# Mutations in an antibody Fv designed against a phage gp6-like head-tail connector protein

The target is the phage gp6-like head-tail connector protein from Ligilactobacillus.

Target sequence: MANLADLKLSLRLDGDTDDALLKGYLATAESYIKNAVAEDAPDDFWTRVDVNDLANTATLALAATYYNNRQVVTTTTVNPIDLTLSAIIGTLRGKYSRYQEEASADG

Starting Fv, numbered sequentially along each chain: VH: EVQLLESGGGLVQPGGSLRLSCAASGFTFDDYEMSWVRQAPGKGLEWVSSIIVSGDITYYADSVKGRFTISRDNSKNTLYLQMNSLRAEDTAVYYCARVPSYRRYGGAHLDVWGQGTTVTVSS VL: QAVLTQPASLSASPGASASLTCTLRSGINVGKYFIYWYQQKPGSPPQYLLRYYSDSMKQQGSGVPSRFSGSKDASANAGILLISGLQSEDEADYYCMILQSYARVFGGGTKLTVL

Modelled complex:
């Protein structure tokens, strides 16, 4: 799971002045990534190591973007949500489709 | 035949140490996440620890964090649990268990269990 | 409050049905989790029975009879293991489990007695 300490490290922030704001951006970014990948995916999917690593990378990148652009945010277009973030979301969608097939298989 | 066989249990004093082993056979050990689950006498199941296929990421129950270390040697098809600073409440049967490969059968369940090895922590 | 709560015991007659509940703590939504079920007979390790997320996402363990099934009761925030056509060999301890983040969390177990 993406956490506040990692976000502050990526933004090179010392101290805790913006902690409440950063927690909000993390929560919003996490919700955005999860919803872009799948509706109502089980928590089991998100906690797979390969899934979690990609989701955390995307969440941290998006939360950092929110923080860096906080003064201009009426529609945070991630229009340079760059091709890397879109590729991560696409990869996660593919992993979820495979997970659904495996989760539905008779055992 | 898929099998898991635990060993290394025994009687130990509080504060002591013990190392459990779990020998795996009948499957490609490197493809499976592994777990330890324990059961105190007359009590329910308690998850202890899990380790991913590479061994690089480990997870622990809060009750054992800092005292127990899970590891694996994929060249020997063996899972380990190093238990330090043992307490009376660590007394249990310890089961080795396999998590299905996420790429083939998905899920967080424990599909194969060993017979267990008994650890008794007593003064 | 425990994360998963199961009644300690349940009795039912041969041929009847038993409904075993696994209630999640307030603040943990049953709709977000696979509920995993295990059977344990005396002197033996647990055995995986089945898992249930939704009618479109569920899986029966290998060799587990179809009279075992999973469901959820959203109003009670609970997973349900239904055992129909009860047989004497169904007398066992039953555990539910979820994966919460990276932790496997078991319920306290229900001892099912078939009278």
């Amino acid at each position: 799971m993406a956490n506040l300490a990692d976000l502050k490290l990526s933004l090179r922030l010392d101290g805790d002045t913006d902690d409440a704001l950063l927690k909000g951006y993390l929560a919003t970014a996490e919700s955005y990534i999860k919803n872009a990948v799948a509706e109502d995916a089980p928590d089991d999917f998100w906690t797979r190591v390969d899934v979690n690593d990609l989701a955390n990378t995307a969440t941290l990148a998006l939360a950092a973007t929110y923080y860096n652009n906080r003064q201009v945010v009426t529609t945070t277009t991630v229009n340079p949500i760059d091709l890397t973030l879109s590729a991560i979301i696409g990869t996660l969608r593919g992993k979820y489709s495979r997970y659904q097939e495996e989760a539905s298989a008779d055992g | 035949e898929v099998q898991l066989l635990e060993s290394g249990g025994g009687l130990v004093q509080p504060g002591g140490s013990l190392r459990l082993s779990c020998a795996a056979s009948g499957f490609t050990f490197d493809d499976y996440e592994m777990s330890w689950v324990r059961q105190a006498p007359g009590k329910g199941l308690e998850w202890v620890s899990s380790i991913i296929v590479s061994g690089d990421i480990t997870y622990y129950a809060d009750s054992v964090k800092g005292r127990f270390t899970i590891s694996r040697d994929n060249s020997k098809n063996t899972l380990y649990l190093q238990m330090n600073s043992l307490r009376a409440e660590d007394t249990a049967v310890y089961y080795c268990a396999r998590v299905p490969s996420y790429r083939r059968y998905g899920g967080a369940h424990l599909d194969v269990w060993g017979q267990g090895t008994t650890v008794t922590v007593s003064s | 409050q425990a994360v998963l709560t199961q009644p300690a015991s349940l009795s039912a007659s041969p041929g009847a049905s038993a409904s075993l509940t696994c209630t999640l703590r307030s603040g943990i939504n049953v709709g977000k989790y696979f509920i995993y079920w295990y059977q344990q007979k005396p002197g033996s390790p647990p055995q995986y029975l089945l898992r249930y997320y939704s009618d479109s996402m569920k899986q029966q363990g290998s060799g587990v009879p179809s009279r075992f099934s999973g469901s959820k009761d959203a109003s009670a925030n609970a997973g349900i293991l239904l055992i129909s056509g009860l047989q004497s060999e169904d007398e066992a301890d039953y555990y539910c489990m979820i994966l919460q983040s990276y932790a496997r969390v078991f319920g306290g177990g229900t001892k099912l007695t078939v009278l």

All structures and binding effects described here are computed predictions, not measurements.

## Round 1: heavy Y to W at position 105

Heavy Y105, in CDR-H3, only grazes target E102 and is mutated to the larger tryptophan. Predicted binding is essentially unchanged, so the starting design remains the parent sequence, on which the next mutation is made.

W105 has the same marginal contact with E102. Elsewhere, light M57 gains packing against target Y99 and Q100, without evident benefit.

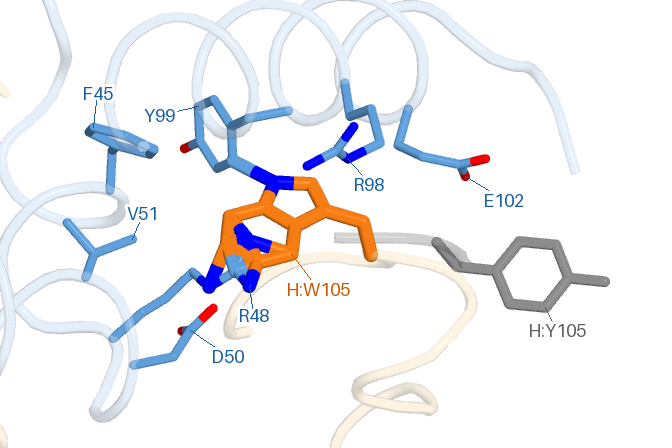
Heavy Y to W at position 105, with the old side chain in gray, the new one in orange, and target residues including R48, Y99 and E102 in blue. These views use one predicted model apiece and draw its polar contacts as dashes; the text counts only contacts that most of the models share.

## Round 2: heavy R to Y at position 103

Tyrosine replaces heavy R103, a CDR-H3 residue that brushes target R98 and E102. The mutation is predicted to have little effect on binding and is not kept.

Y103 retains only a faint contact with E102. The arginine's charge probably contributes little here, even with a glutamate nearby.

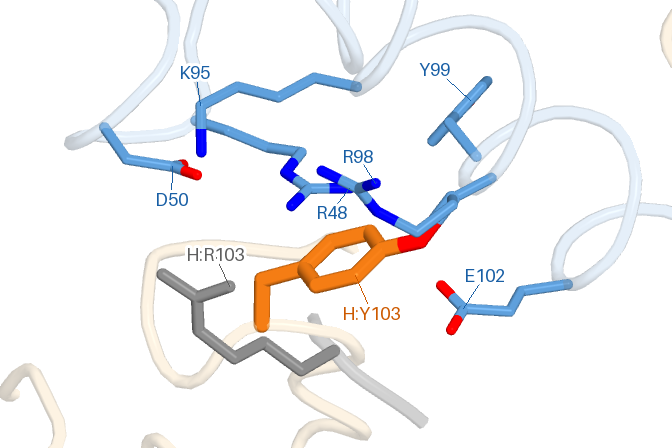
Heavy R to Y at position 103, with target K95, R98, Y99 and E102.

## Round 3: heavy R to G at position 104

The adjacent heavy R104, which just reaches target E102, is reduced to glycine. Modelled binding holds steady, and the parent sequence is retained.

G104 makes glancing contact with target R48 and Y99. That the whole side chain can go suggests it carries little of the interface.

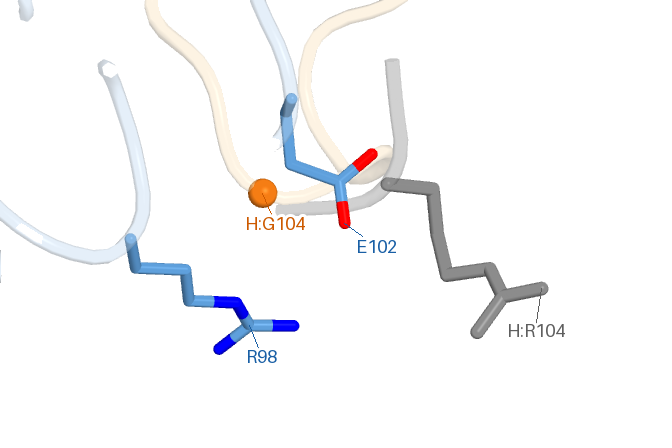
Heavy R to G at position 104, with target R98 and E102.

## Round 4: light R to L at position 51

Light R51, a framework residue in marginal contact with target E102 and A103, becomes leucine. This is predicted to diminish binding sharply, and the mutation is discarded.

The variant cannot be placed reliably on the target, so its contacts are unknown. Arginine may offer a useful positive charge toward an acidic surface, or support the neighbouring loops, in ways that leucine cannot.

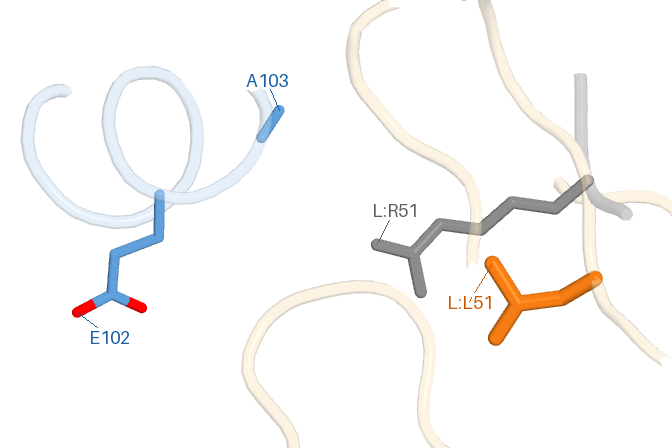
Light R to L at position 51, with target E102 and A103.

## Round 5: light F to D at position 34

Aspartate replaces light F34, whose ring in CDR-L1 rests against target P42, D44 and Y99. Predicted binding is greatly diminished, and the parent sequence stands.

No dependable model of the complex emerges. The mutation both removes a broad packing surface and puts a negative charge near target D44, and either could account for the loss.

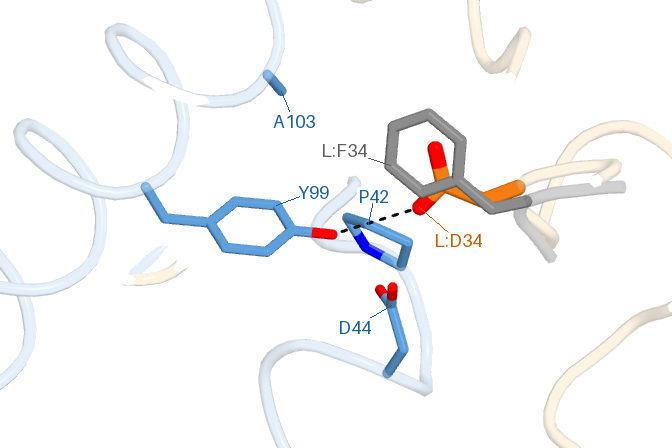
Light F to D at position 34, with target P42, D44, Y99 and A103.

## Round 6: light R to A at position 51

Light R51, at the fringe of target E102 and A103, is shortened to alanine. The mutation is predicted to diminish binding and is dropped.

A51 has no persistent target contact, although light M57 picks up packing against target Y99 and Q100. Because a small residue also falls short, the loss with leucine probably reflects the missing arginine at least in part.

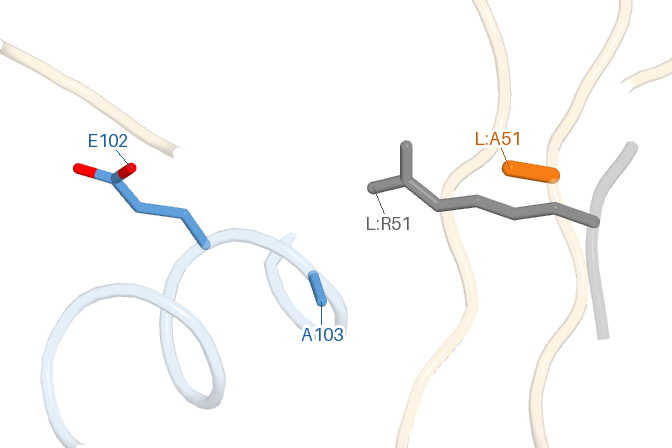
Light R to A at position 51, with target E102 and A103.

## Round 7: light Q to H at position 100

In CDR-L3, light Q100 skims target D43 and is mutated to histidine. The mutation is predicted to boost binding, and this variant becomes the parent sequence.

H100 makes no lasting contact with the target, and the backbone of light S56 loses its hydrogen bond to target S104. The contacts do not explain the gain, though an effect on loop shape is possible.

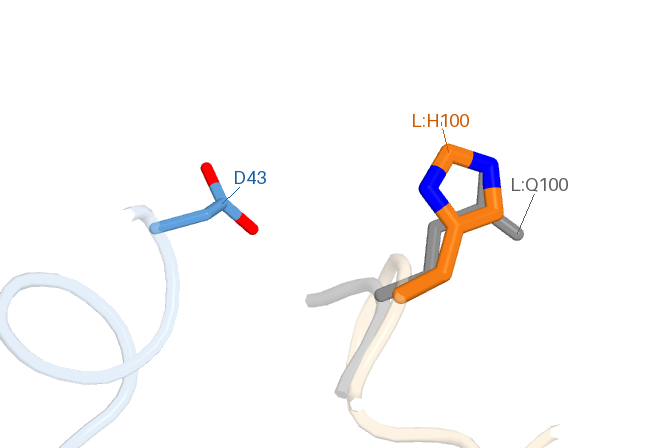
Light Q to H at position 100, with target D43.

## Round 8: light R to V at position 51

Valine takes the place of light R51, which still lies just within reach of target E102 and A103. Binding is predicted to diminish severely, so arginine stays.

The bound arrangement of this variant is uncertain. Leucine, alanine and valine all lack arginine's reach, charge and hydrogen-bond donors. The branched pair fare worse, perhaps because their nonpolar bulk also fits poorly.

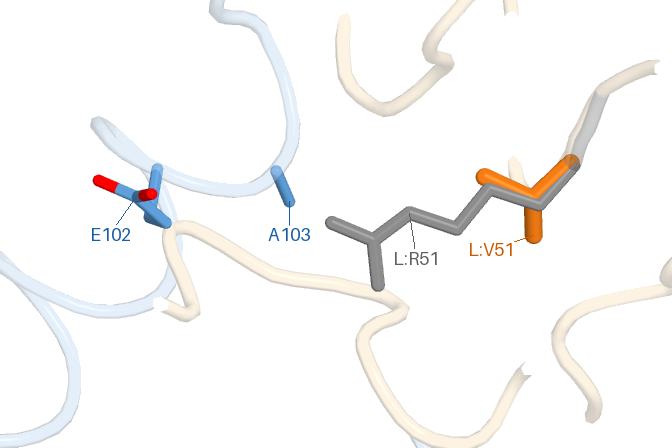
Light R to V at position 51, with the variant laid onto the earlier design's pose beside target E102 and A103.

## Round 9: heavy Y to W at position 105

In the parent sequence carrying light H100, heavy Y105 lies against target R48 and Y99. Mutating it to tryptophan leaves predicted binding about level, and tyrosine is kept.

W105 packs against target R48, K95 and E102, and the light S56 backbone regains its hydrogen bond to target S104. The larger ring appears to exchange one set of contacts for another of similar worth.

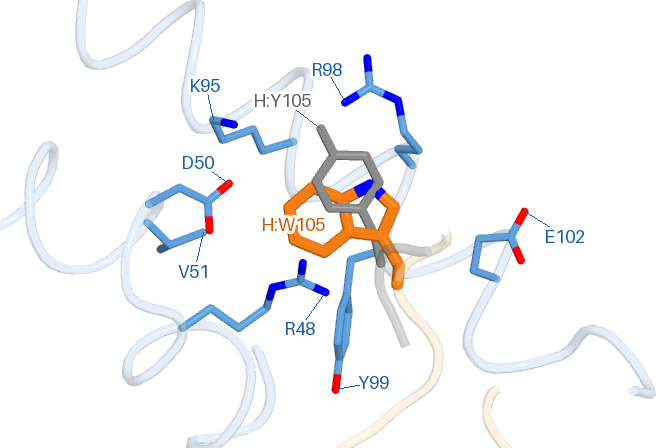
Heavy Y to W at position 105, with target R48, K95, Y99 and E102.

## Round 10: light Y to H at position 53 and light Y to F at position 102

Light Y53 in CDR-L2 becomes histidine, while light Y102 in CDR-L3 becomes phenylalanine. Y53 hydrogen-bonds to the backbone of target D40 and rests on P42, and Y102 packs against target T47 and hydrogen-bonds to N52. Together the mutations are predicted to boost binding, and both enter the parent sequence.

H53 preserves the tyrosine's interactions with a smaller ring. F102, lacking the hydroxyl, packs against both T47 and N52. Hydrogen bonds are also gained between light K32 and the target E39 backbone, and between the light S101 backbone and target D43, the latter also seen in the starting design. The loops may seat more snugly, but neither mutation can be credited alone.

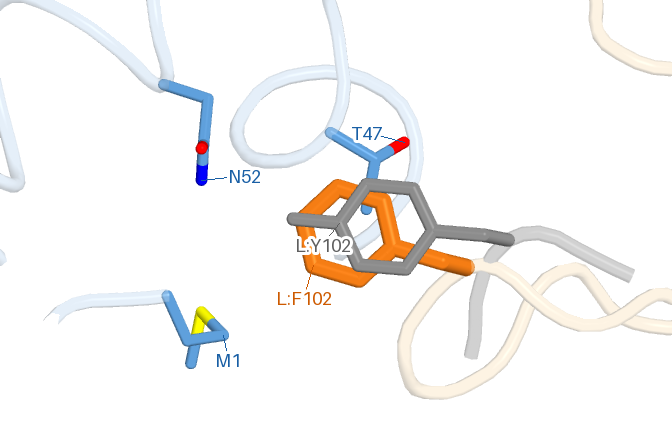
Light Y to F at position 102, with target M1, T47 and N52.

## Round 11: light M to I at position 57

Light M57, in CDR-L2, lies across target helix residues Y99, Q100 and A103 and is mutated to isoleucine. This is predicted to diminish binding markedly, and methionine is retained.

I57 keeps only the packing against Q100. A flexible, unbranched methionine can probably follow the helix surface where the shorter, β-branched isoleucine cannot.

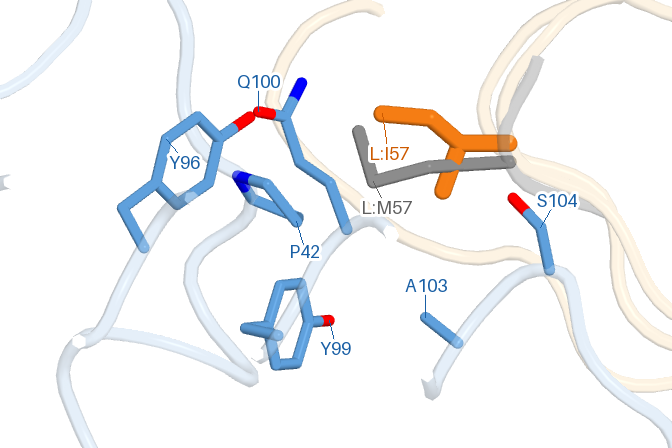
Light M to I at position 57, with target P42, Y99, Q100 and A103.

## Round 12: heavy A to S at position 108

Serine replaces heavy A108, a CDR-H3 residue in slight contact with target D44. A boost in binding is predicted, and the mutation is carried forward.

S108 forms a hydrogen bond to D44. A hydroxyl gives the carboxylate a donor while adding little bulk, which is the likely source of the gain.

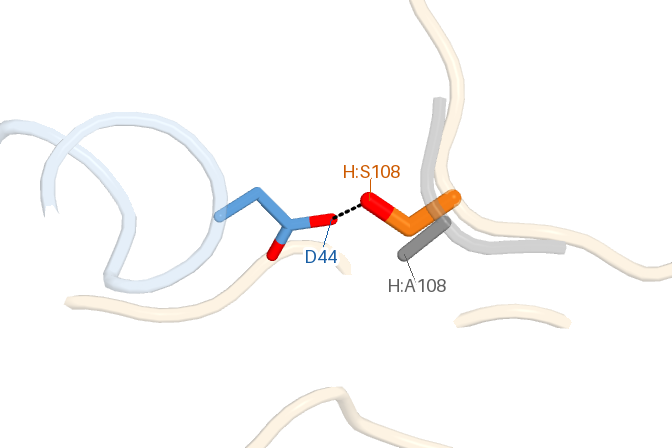
Heavy A to S at position 108, with target D44.

## Round 13: heavy Y to W at position 105

With heavy S108 in place, tryptophan is substituted for heavy Y105, which here only brushes target E102. No appreciable change in binding is predicted, and the parent sequence stays as it is.

W105 packs against target D44, R48, Y99, E102 and A103, and its backbone hydrogen-bonds to E102. Light L99 also meets target T47. These added contacts do not explain the neutral result, although burying charged groups may offset the packing.

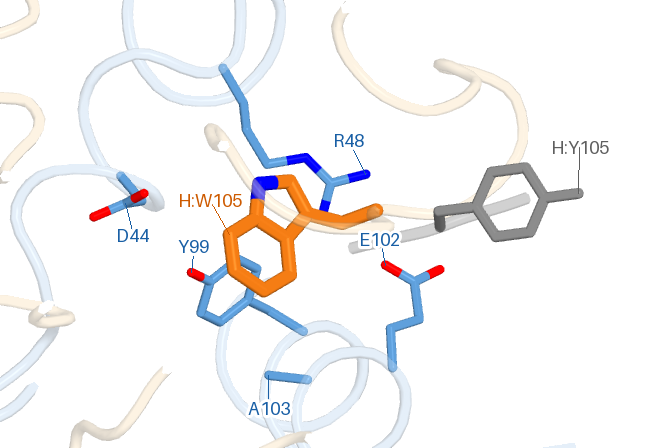
Heavy Y to W at position 105, with the old binder laid onto the new pose beside target D44, R48, Y99, E102 and A103.

## Round 14: heavy Y to F at position 102 and light Y to S at position 36

Heavy Y102, which rests on target R48 from CDR-H3, becomes phenylalanine. Light Y36 in CDR-L1, which packs against and hydrogen-bonds to target D44, becomes serine. The pair is predicted to diminish binding, and neither mutation is kept.

Heavy F102 shifts to target E102, and light S36 has no stable target contact. D44 gains packing from heavy S108 and a salt bridge with light R51, while light K58 meets target A105. Losing light Y36 is a plausible cause, but the mutations are not tested separately.

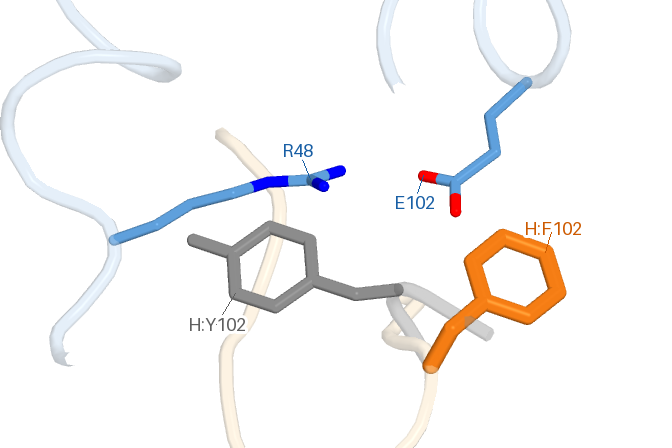
Heavy Y to F at position 102, with target R48 and E102.

## The final design

The best design comes from round 12. It carries heavy A to S at position 108 and, in the light chain, Y to H at position 53, Q to H at position 100 and Y to F at position 102. Together these are predicted to boost binding greatly over the starting design, and the interface is modelled with confidence.

Final sequence: VH: EVQLLESGGGLVQPGGSLRLSCAASGFTFDDYEMSWVRQAPGKGLEWVSSIIVSGDITYYADSVKGRFTISRDNSKNTLYLQMNSLRAEDTAVYYCARVPSYRRYGGSHLDVWGQGTTVTVSS VL: QAVLTQPASLSASPGASASLTCTLRSGINVGKYFIYWYQQKPGSPPQYLLRYHSDSMKQQGSGVPSRFSGSKDASANAGILLISGLQSEDEADYYCMILHSFARVFGGGTKLTVL

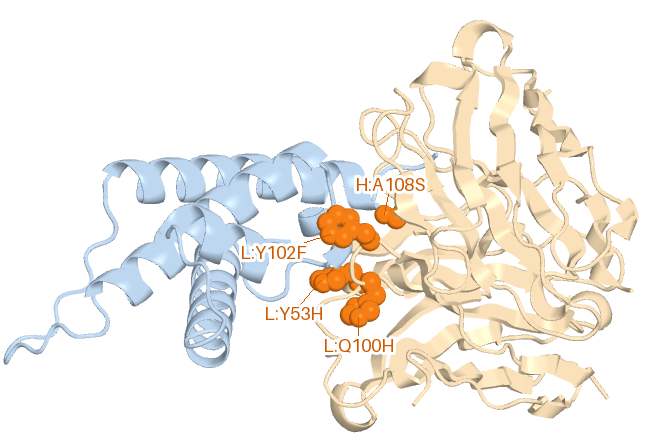
The whole final complex, with the target in pale blue, the binder in pale orange, and side chains that differ from the start as orange spheres.

## What the predictions favor against this target

The predictions favor hydrogen-bond donors and aromatic rings around target D40 to D44, supplied mostly by the light chain. Target D44 accepts hydrogen bonds from light Y36 and heavy S108, with light F34 and L99 packed alongside. Light K32 forms a salt bridge with target D40, light Y33 rests on D43, and light H53 lies on P42 while bonding to the D40 backbone. Nearby, light F102 covers target T47 and N52 without needing a hydroxyl. Histidine is favored over glutamine at light position 100, for reasons that remain unclear.

Toward the target's C terminus, the preference is for flexible methionine at light position 57 and arginine at light position 51. Although its initial contacts are faint, R51 hydrogen-bonds to the backbone of target A103 and A105 in the final model.

The changes to avoid are aliphatic residues at light position 51, aspartate at light position 34, isoleucine at light position 57, and light S36 combined with heavy F102. Heavy positions 103 to 105 tolerate the mutations tried, but even extensive tryptophan packing at position 105 brings no predicted boost in binding.